# Fitting an antibody to an acidic site on a RidA family protein

A surface rich in carboxylates is a demanding partner. Its charged groups are comfortable in water, and a binder that covers them must replace the hydrogen bonds they give up. This site on a RidA family protein from Actinomadura rubrisoli combines acidic loops with a helical surface where small nonpolar side chains lie among charged ones. The binder is an antibody Fv. Nothing here has been assayed: all structures and all effects on binding are predictions from a model.

Target sequence: MHPYTPVRRAGDLLFVSGQLGVDDQGELPGDITAETHLAFANLRGQLEQHGAGLSDVVKVTVYLGDLADRAEFDPIYADYFREPRPARTCIEAGALPFGARVEFEAVAYLPG

Starting antibody: VH: EVQLQQSGAELVKPGASVKLSCTASGFSLTDRIMHWVKQRPEQGLEWIGRINLRSGNIKYDPKFQGKATITADTSSNSAYLQLSSLTSEDTAVYYCSRTGSGGYLLYWGQGTLVTVSA VL: DIQMTQSPSSLSASLGGKVTITCKASQDIYVFLAWYQHKPGKGPRLLIHYASKLAPGIPSRFSGSGSGRDYSFSISNLEPEDIATYYCLQQYRGATFGGGTKLEIK

This is the structural model for those sequences.
Amino acid sequence: MHPYTPVRRAGDLLFVSGQLGVDDQGELPGDITAETHLAFANLRGQLEQHGAGLSDVVKVTVYLGDLADRAEFDPIYADYFREPRPARTCIEAGALPFGARVEFEAVAYLPG
Amino acid sequence: EVQLQQSGAELVKPGASVKLSCTASGFSLTDRIMHWVKQRPEQGLEWIGRINLRSGNIKYDPKFQGKATITADTSSNSAYLQLSSLTSEDTAVYYCSRTGSGGYLLYWGQGTLVTVSA
Amino acid sequence: DIQMTQSPSSLSASLGGKVTITCKASQDIYVFLAWYQHKPGKGPRLLIHYASKLAPGIPSRFSGSGSGRDYSFSISNLEPEDIATYYCLQQYRGATFGGGTKLEIK
Repeated sequence: MHPYTPVRRAGDLLFVSGQLGVDDQGELPGDITAETHLAFANLRGQLEQHGAGLSDVVKVTVYLGDLADRAEFDPIYADYFREPRPARTCIEAGALPFGARVEFEAVAYLPG
Repeated sequence: EVQLQQSGAELVKPGASVKLSCTASGFSLTDRIMHWVKQRPEQGLEWIGRINLRSGNIKYDPKFQGKATITADTSSNSAYLQLSSLTSEDTAVYYCSRTGSGGYLLYWGQGTLVTVSA
Repeated sequence: DIQMTQSPSSLSASLGGKVTITCKASQDIYVFLAWYQHKPGKGPRLLIHYASKLAPGIPSRFSGSGSGRDYSFSISNLEPEDIATYYCLQQYRGATFGGGTKLEIK
């Protein structure tokens, strides 16, 4: 059991904890491209459990282990978050869990 | 660049076991994941399982649990597939495959034919 | 675990024509879907990954689309070299091949 709640609802907002690009056995794939796709699949899975989708996301905070990876990350990110896109912060982290290359958290707006 | 060399063809009797090998060479990635795939004559491809060569973590398709055992030797970038309690249904070509950039099965060995015959 | 239903099991088409093959997953696979070409005596060849992205060196007459559970793959301008069996593969949870589609060119 994690020391945090994966998704916490507050009113019309869903707060989604940081998503890593790990598979169902906790393994990282071998590069930033595969990690990014898998982190998005994990985010979508969390949102879907609460009746939301990527189009409901209004804010994303992106943590990269190396800002140079942004060049590969951004085209993938833009394919997942089409217009209108969420507000975004993107920073370099000193270290991420399991030596991950990317982690991102999200806030979704889901009235009702 | 990355090459996968599989062990030679096997002729084995029902009830026996066989151990196949697959060795990667050339370009090496940080995370090395090797997959095993079965192809019976006139039939489709079936995924058996995978092993992360660095960590040793393994996942099987449920149909192959108890039939297949995947192991590795991380010092040699090698994976092994052991098949137990062989029957005629185990007669097949067995491929190993290694993931490429993006995590998809990109590099494939030449295949190893296993024939189970009384 | 995830099951993949591939249709049709066989196809016959003319040179220069177009074919379409579909795969349906038993659950959402989040575009973790690849398409492979398999010819006798050779290992499979990756054509499409992430549902719609061409693998390096693959001509644009191969295409893929889909999301969720429903995916399709097309070959246009069919050439003699396209005679093969084609498979979808999900890699969201473990991996699962579709049943395959044997393509013949008449």

Heavy- and light-chain residues carry the prefixes H: and L:, and residues without a prefix belong to the target. Numbering is sequential along each chain.

In the starting complex, CDR-H2 meets the loop from D23 to E27, and CDR-H3 reaches D31. The light chain lies across the helix bearing H37, L38 and A41. Each mutant is compared with the parent, the best design up to that point.

## H:G102H

H:G102H is predicted to weaken binding to the target greatly. In the parent, this CDR-H3 glycine hydrogen-bonds to D31 through its backbone, whereas the mutant cannot be placed confidently on the target. A backbone bond requires a close approach, which an imidazole ring may obstruct. The glycine stays.

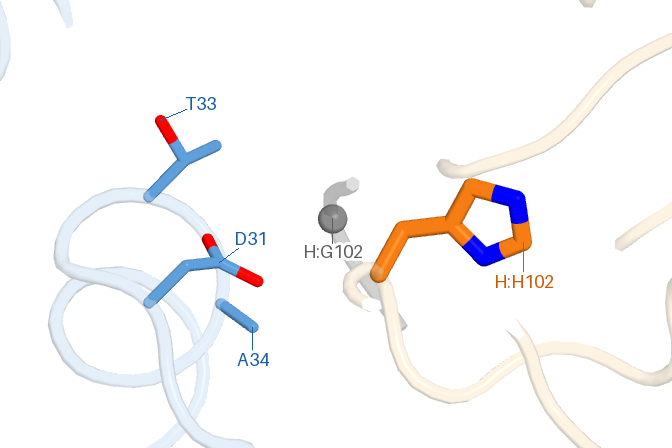
H:G102H near target D31, T33 and A34, with the old side chain gray, the new one orange and target residues blue. Dashes in these pictures mark polar contacts in a single prediction; the text follows the consensus of the predictions, so the two can differ.

## H:D31I

For H:D31I, the prediction is a large step back from the parent. The CDR-H1 aspartate packs against G30, and with isoleucine no reliable pose emerges. A branched hydrocarbon may fit poorly against a glycine, where the surface on offer is largely polar backbone. The change is dropped.

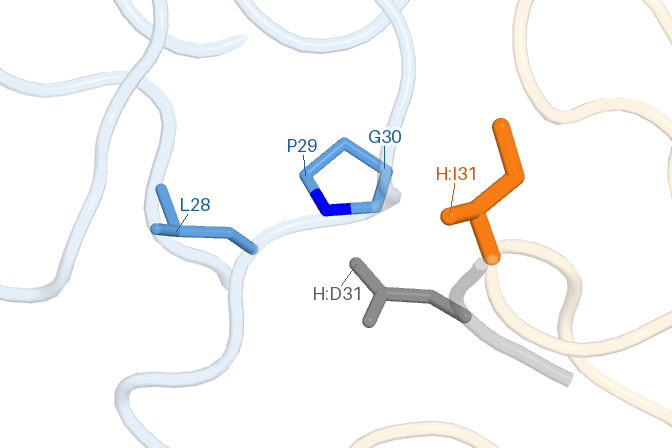
H:D31I beside target L28, P29 and G30.

## L:Y50F

Here L:Y50F lowers predicted binding. The CDR-L2 tyrosine rests on H37, and the mutant's position on the target is uncertain. Phenylalanine keeps the ring and lacks only the hydroxyl, so that group seems to matter, although the parent's contacts show no hydrogen bond for it. Tyrosine is retained.

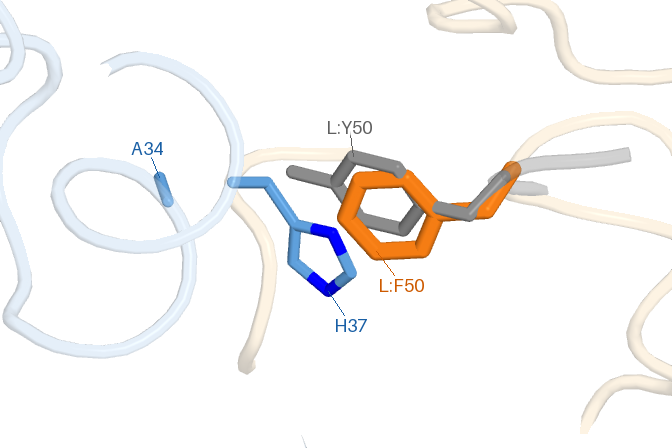
L:Y50F with target A34 and H37.

## H:I58N

Consider H:I58N. Relative to the parent, its predicted affinity is lower. This CDR-H2 isoleucine only grazes Q25, too little contact to explain why the mutant lacks a dependable pose. Its nonpolar side chain may help support the loop, and it remains in place.

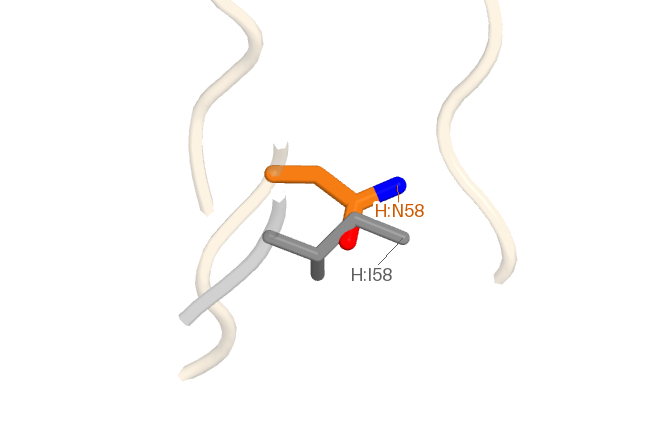
H:I58N, with no target residue near enough to be drawn.

## H:S101N

H:S101N is predicted to strengthen binding. The CDR-H3 serine brushes D31, while asparagine also reaches lightly to T33 and E72. A longer, neutral amide plausibly suits this polar, acidic neighborhood, though none of these contacts is a firm bond. This mutant becomes the parent.

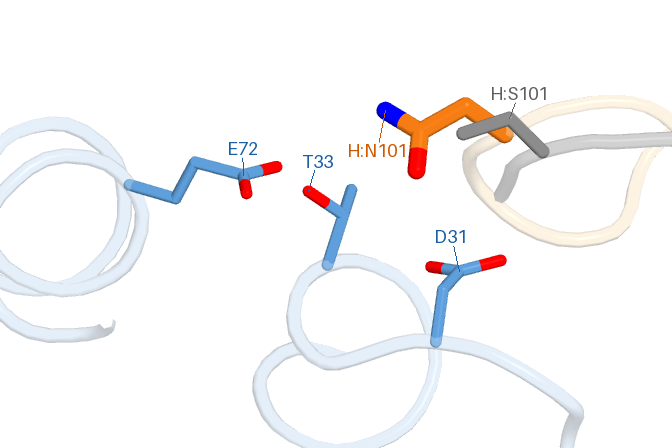
H:S101N among target D31, T33 and E72.

## H:R32K

With H:R32K, the model predicts an improvement on the parent. The CDR-H1 arginine skims G30 and D31, and the lysine makes no lasting target contact. However, neighboring H:I33 now packs on P29. The slimmer side chain keeps the positive charge and may let the loop settle into this nonpolar contact, making the benefit indirect. The change is carried forward.

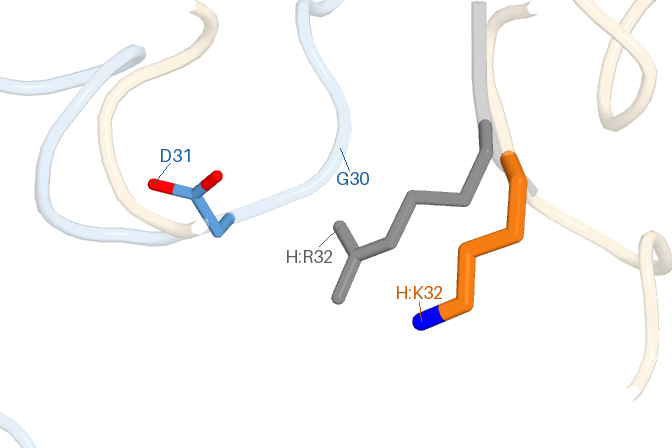
H:R32K near target G30 and D31.

## H:N52Y

Here H:N52Y sharply lowers expected binding. In the parent, this CDR-H2 asparagine hydrogen-bonds both to E27 and to the backbone of L28. The mutant has no trustworthy pose. Tyrosine can also form hydrogen bonds, but its hydroxyl sits beyond a rigid ring, probably too far out to replace the compact amide. Asparagine stays.

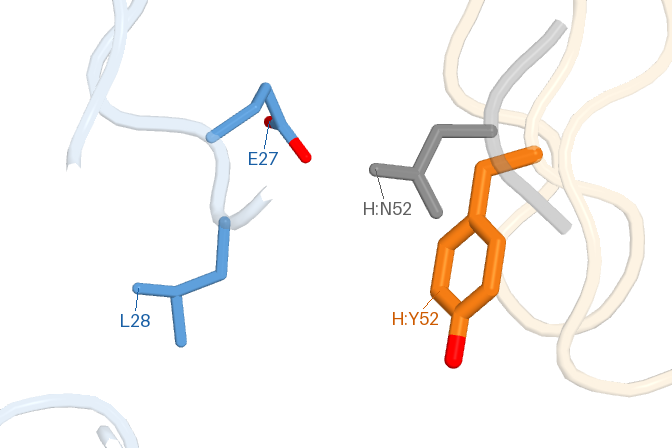
H:N52Y laid onto the parent's pose, with target E27 and L28.

## L:V31L

Consider L:V31L, for which modelled affinity falls far below the parent's. The CDR-L1 valine makes only glancing contact with Y80, yet leucine leaves the complex without a well-defined arrangement. That contact does not account for so large an effect. One possibility is that the altered shape disturbs the flanking aromatics, L:Y30 and L:F32. Valine is kept.

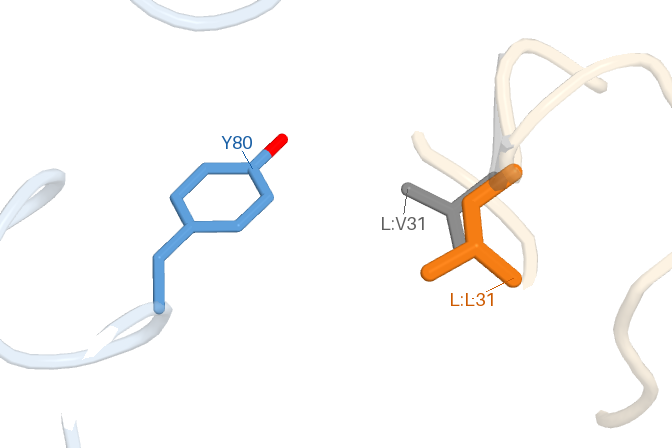
L:V31L beside target Y80.

## H:K59L

H:K59L is predicted to tighten binding. The CDR-H2 lysine forms a salt bridge with D24 and packs on Q25; leucine gives up the bridge and keeps the packing. An exposed salt bridge can be worth little once the cost of shedding water is paid, and leucine may cover the methylene groups of Q25 more cheaply. The mutant is the new parent.

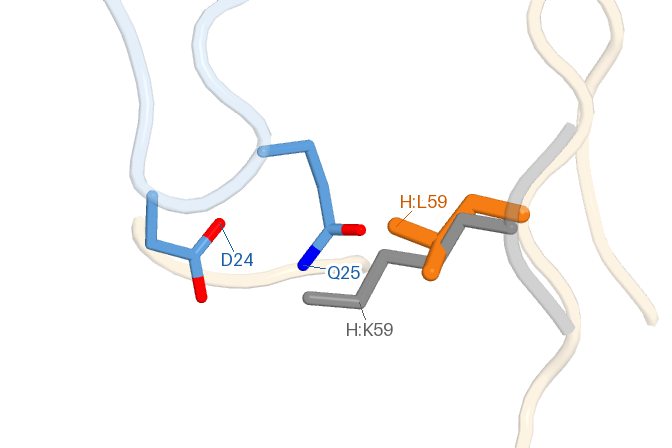
H:K59L with target D24 and Q25.

## H:N57R

For H:N57R, the computed result is a decline from the parent. Both residues at this CDR-H2 position pack on E27, but arginine gains no salt bridge, and H:L59 loses its packing on Q25. The long side chain may disturb the local fit without putting its charge to use. The change is discarded.

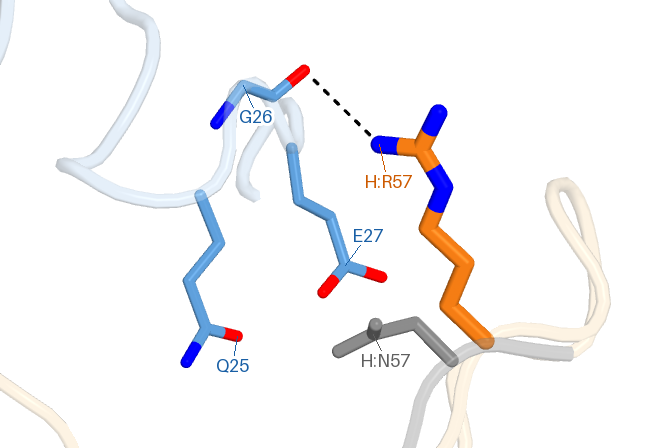
H:N57R alongside target Q25, G26 and E27.

## L:R93F

Here L:R93F greatly reduces predicted binding. In the parent, this CDR-L3 arginine packs on D24 and forms a salt bridge with it. The phenylalanine mutant finds no convincing pose. With the lysine at H:59 already gone, this change probably strips D24 of its remaining positive partner and offers a ring that cannot satisfy a carboxylate. Arginine stays.

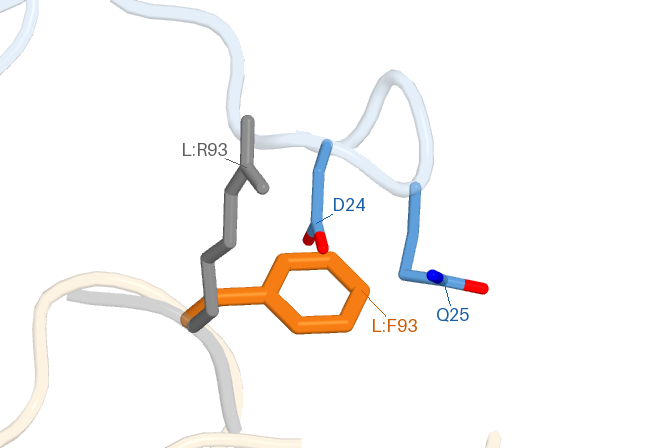
L:R93F superimposed on the parent's pose, with target D24 and Q25.

## H:L29I

Consider H:L29I. Its predicted affinity is about the same as the parent's. Neither residue at this CDR-H1 position holds a contact with the target, and the loop apparently tolerates either isomer. The parent is unchanged.

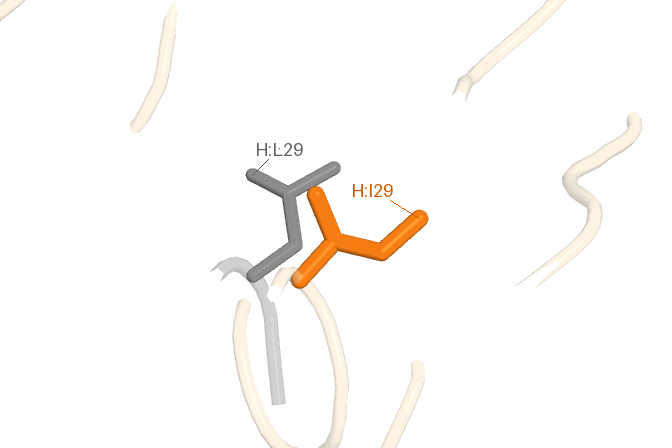
H:L29I, with no target residue close enough to show.

## H:S28T

H:S28T is expected to leave binding essentially unchanged. Serine and threonine both lack a stable target contact at this point in CDR-H1, so the added methyl group presumably has nothing to gain or disrupt. Serine is retained.

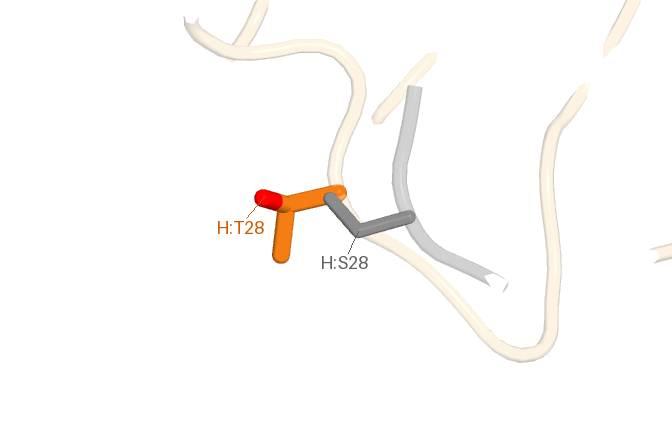
H:S28T, with no target residue within drawing range.

## L:F32V

For L:F32V, the model predicts a severe loss relative to the parent. The CDR-L1 phenylalanine packs on H37 and L38, and the valine mutant cannot be positioned reliably. Valine is also nonpolar, but it probably lacks the reach and broad face needed to cover both helix residues. The change is rejected.

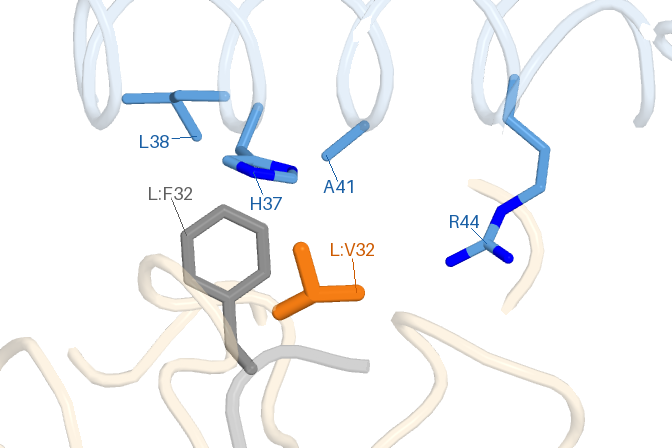
L:F32V facing target H37, L38, A41 and R44.

## H:G100F

Here H:G100F lowers computed binding steeply. This CDR-H3 glycine makes only a faint contact with D31, and the mutant's placement is unresolved. Direct contact explains little; a bulky ring may instead distort the loop that presents H:N101 and H:G102. Glycine remains.

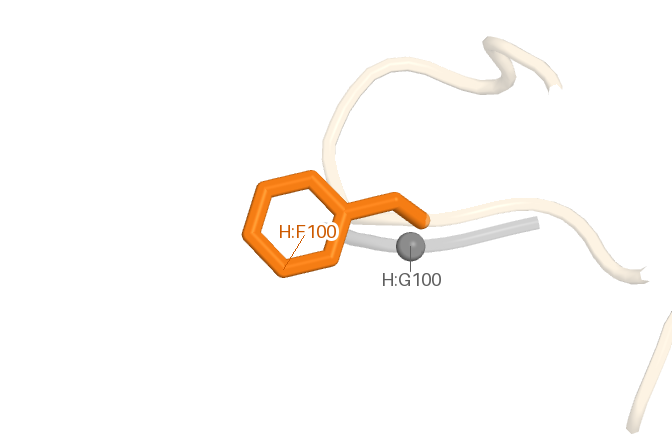
H:G100F, with no target residue near enough to appear.

## H:R32K/H:K59L/H:S101N

The best design carries these three changes, all in the heavy chain. It is predicted to bind far better than the starting antibody, and its interface is modelled with confidence.

Final antibody: VH: EVQLQQSGAELVKPGASVKLSCTASGFSLTDKIMHWVKQRPEQGLEWIGRINLRSGNILYDPKFQGKATITADTSSNSAYLQLSSLTSEDTAVYYCSRTGNGGYLLYWGQGTLVTVSA VL: DIQMTQSPSSLSASLGGKVTITCKASQDIYVFLAWYQHKPGKGPRLLIHYASKLAPGIPSRFSGSGSGRDYSFSISNLEPEDIATYYCLQQYRGATFGGGTKLEIK

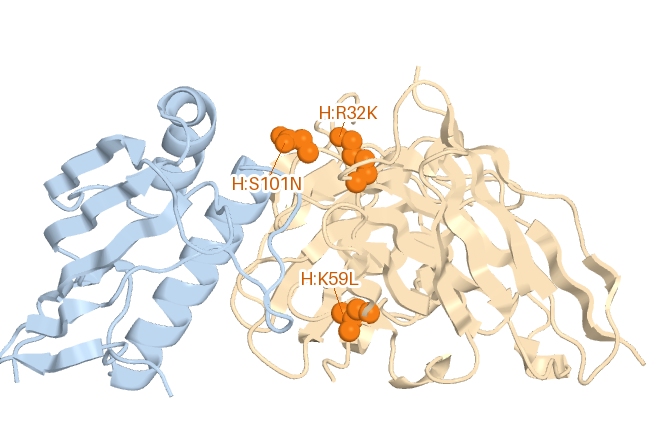
The whole final complex, with the target pale blue, the binder pale orange and the side chains that differ from the start as orange spheres.

## What this target wants from a binder

At the acidic loop, the predictions favor a compact amide at H:52 for E27 and the L28 backbone, and arginine at L:93 for D24. They prefer leucine to lysine at H:59, against Q25, and asparagine to arginine at H:57, so extra positive charge is not automatically useful. H:R50 pairs with D23 and H:S55 hydrogen-bonds to E27, though neither was varied.

Around G30 and D31, the predictions favor glycine at H:100 and H:102, asparagine at H:101, aspartate at H:31 and lysine at H:32.

On the helix, they favor aromatic cover: phenylalanine at L:32 over H37 and L38, and tyrosine, hydroxyl included, at L:50 over H37. Among the untested positions, L:Y30 packs on A41 and R44 and hydrogen-bonds to E48, while L:D28 and L:K53 form salt bridges with R44 and D79, respectively. Like charges remain close between L:D28 and E48 and between H:R54 and R101.

The predictions argue against rings in place of the CDR-H3 glycines or of H:N52 and L:R93, and against shrinking L:F32. They also discourage treating a residue as free to change merely because it makes little contact, since L:V31 and H:I58 both fare better than their replacements.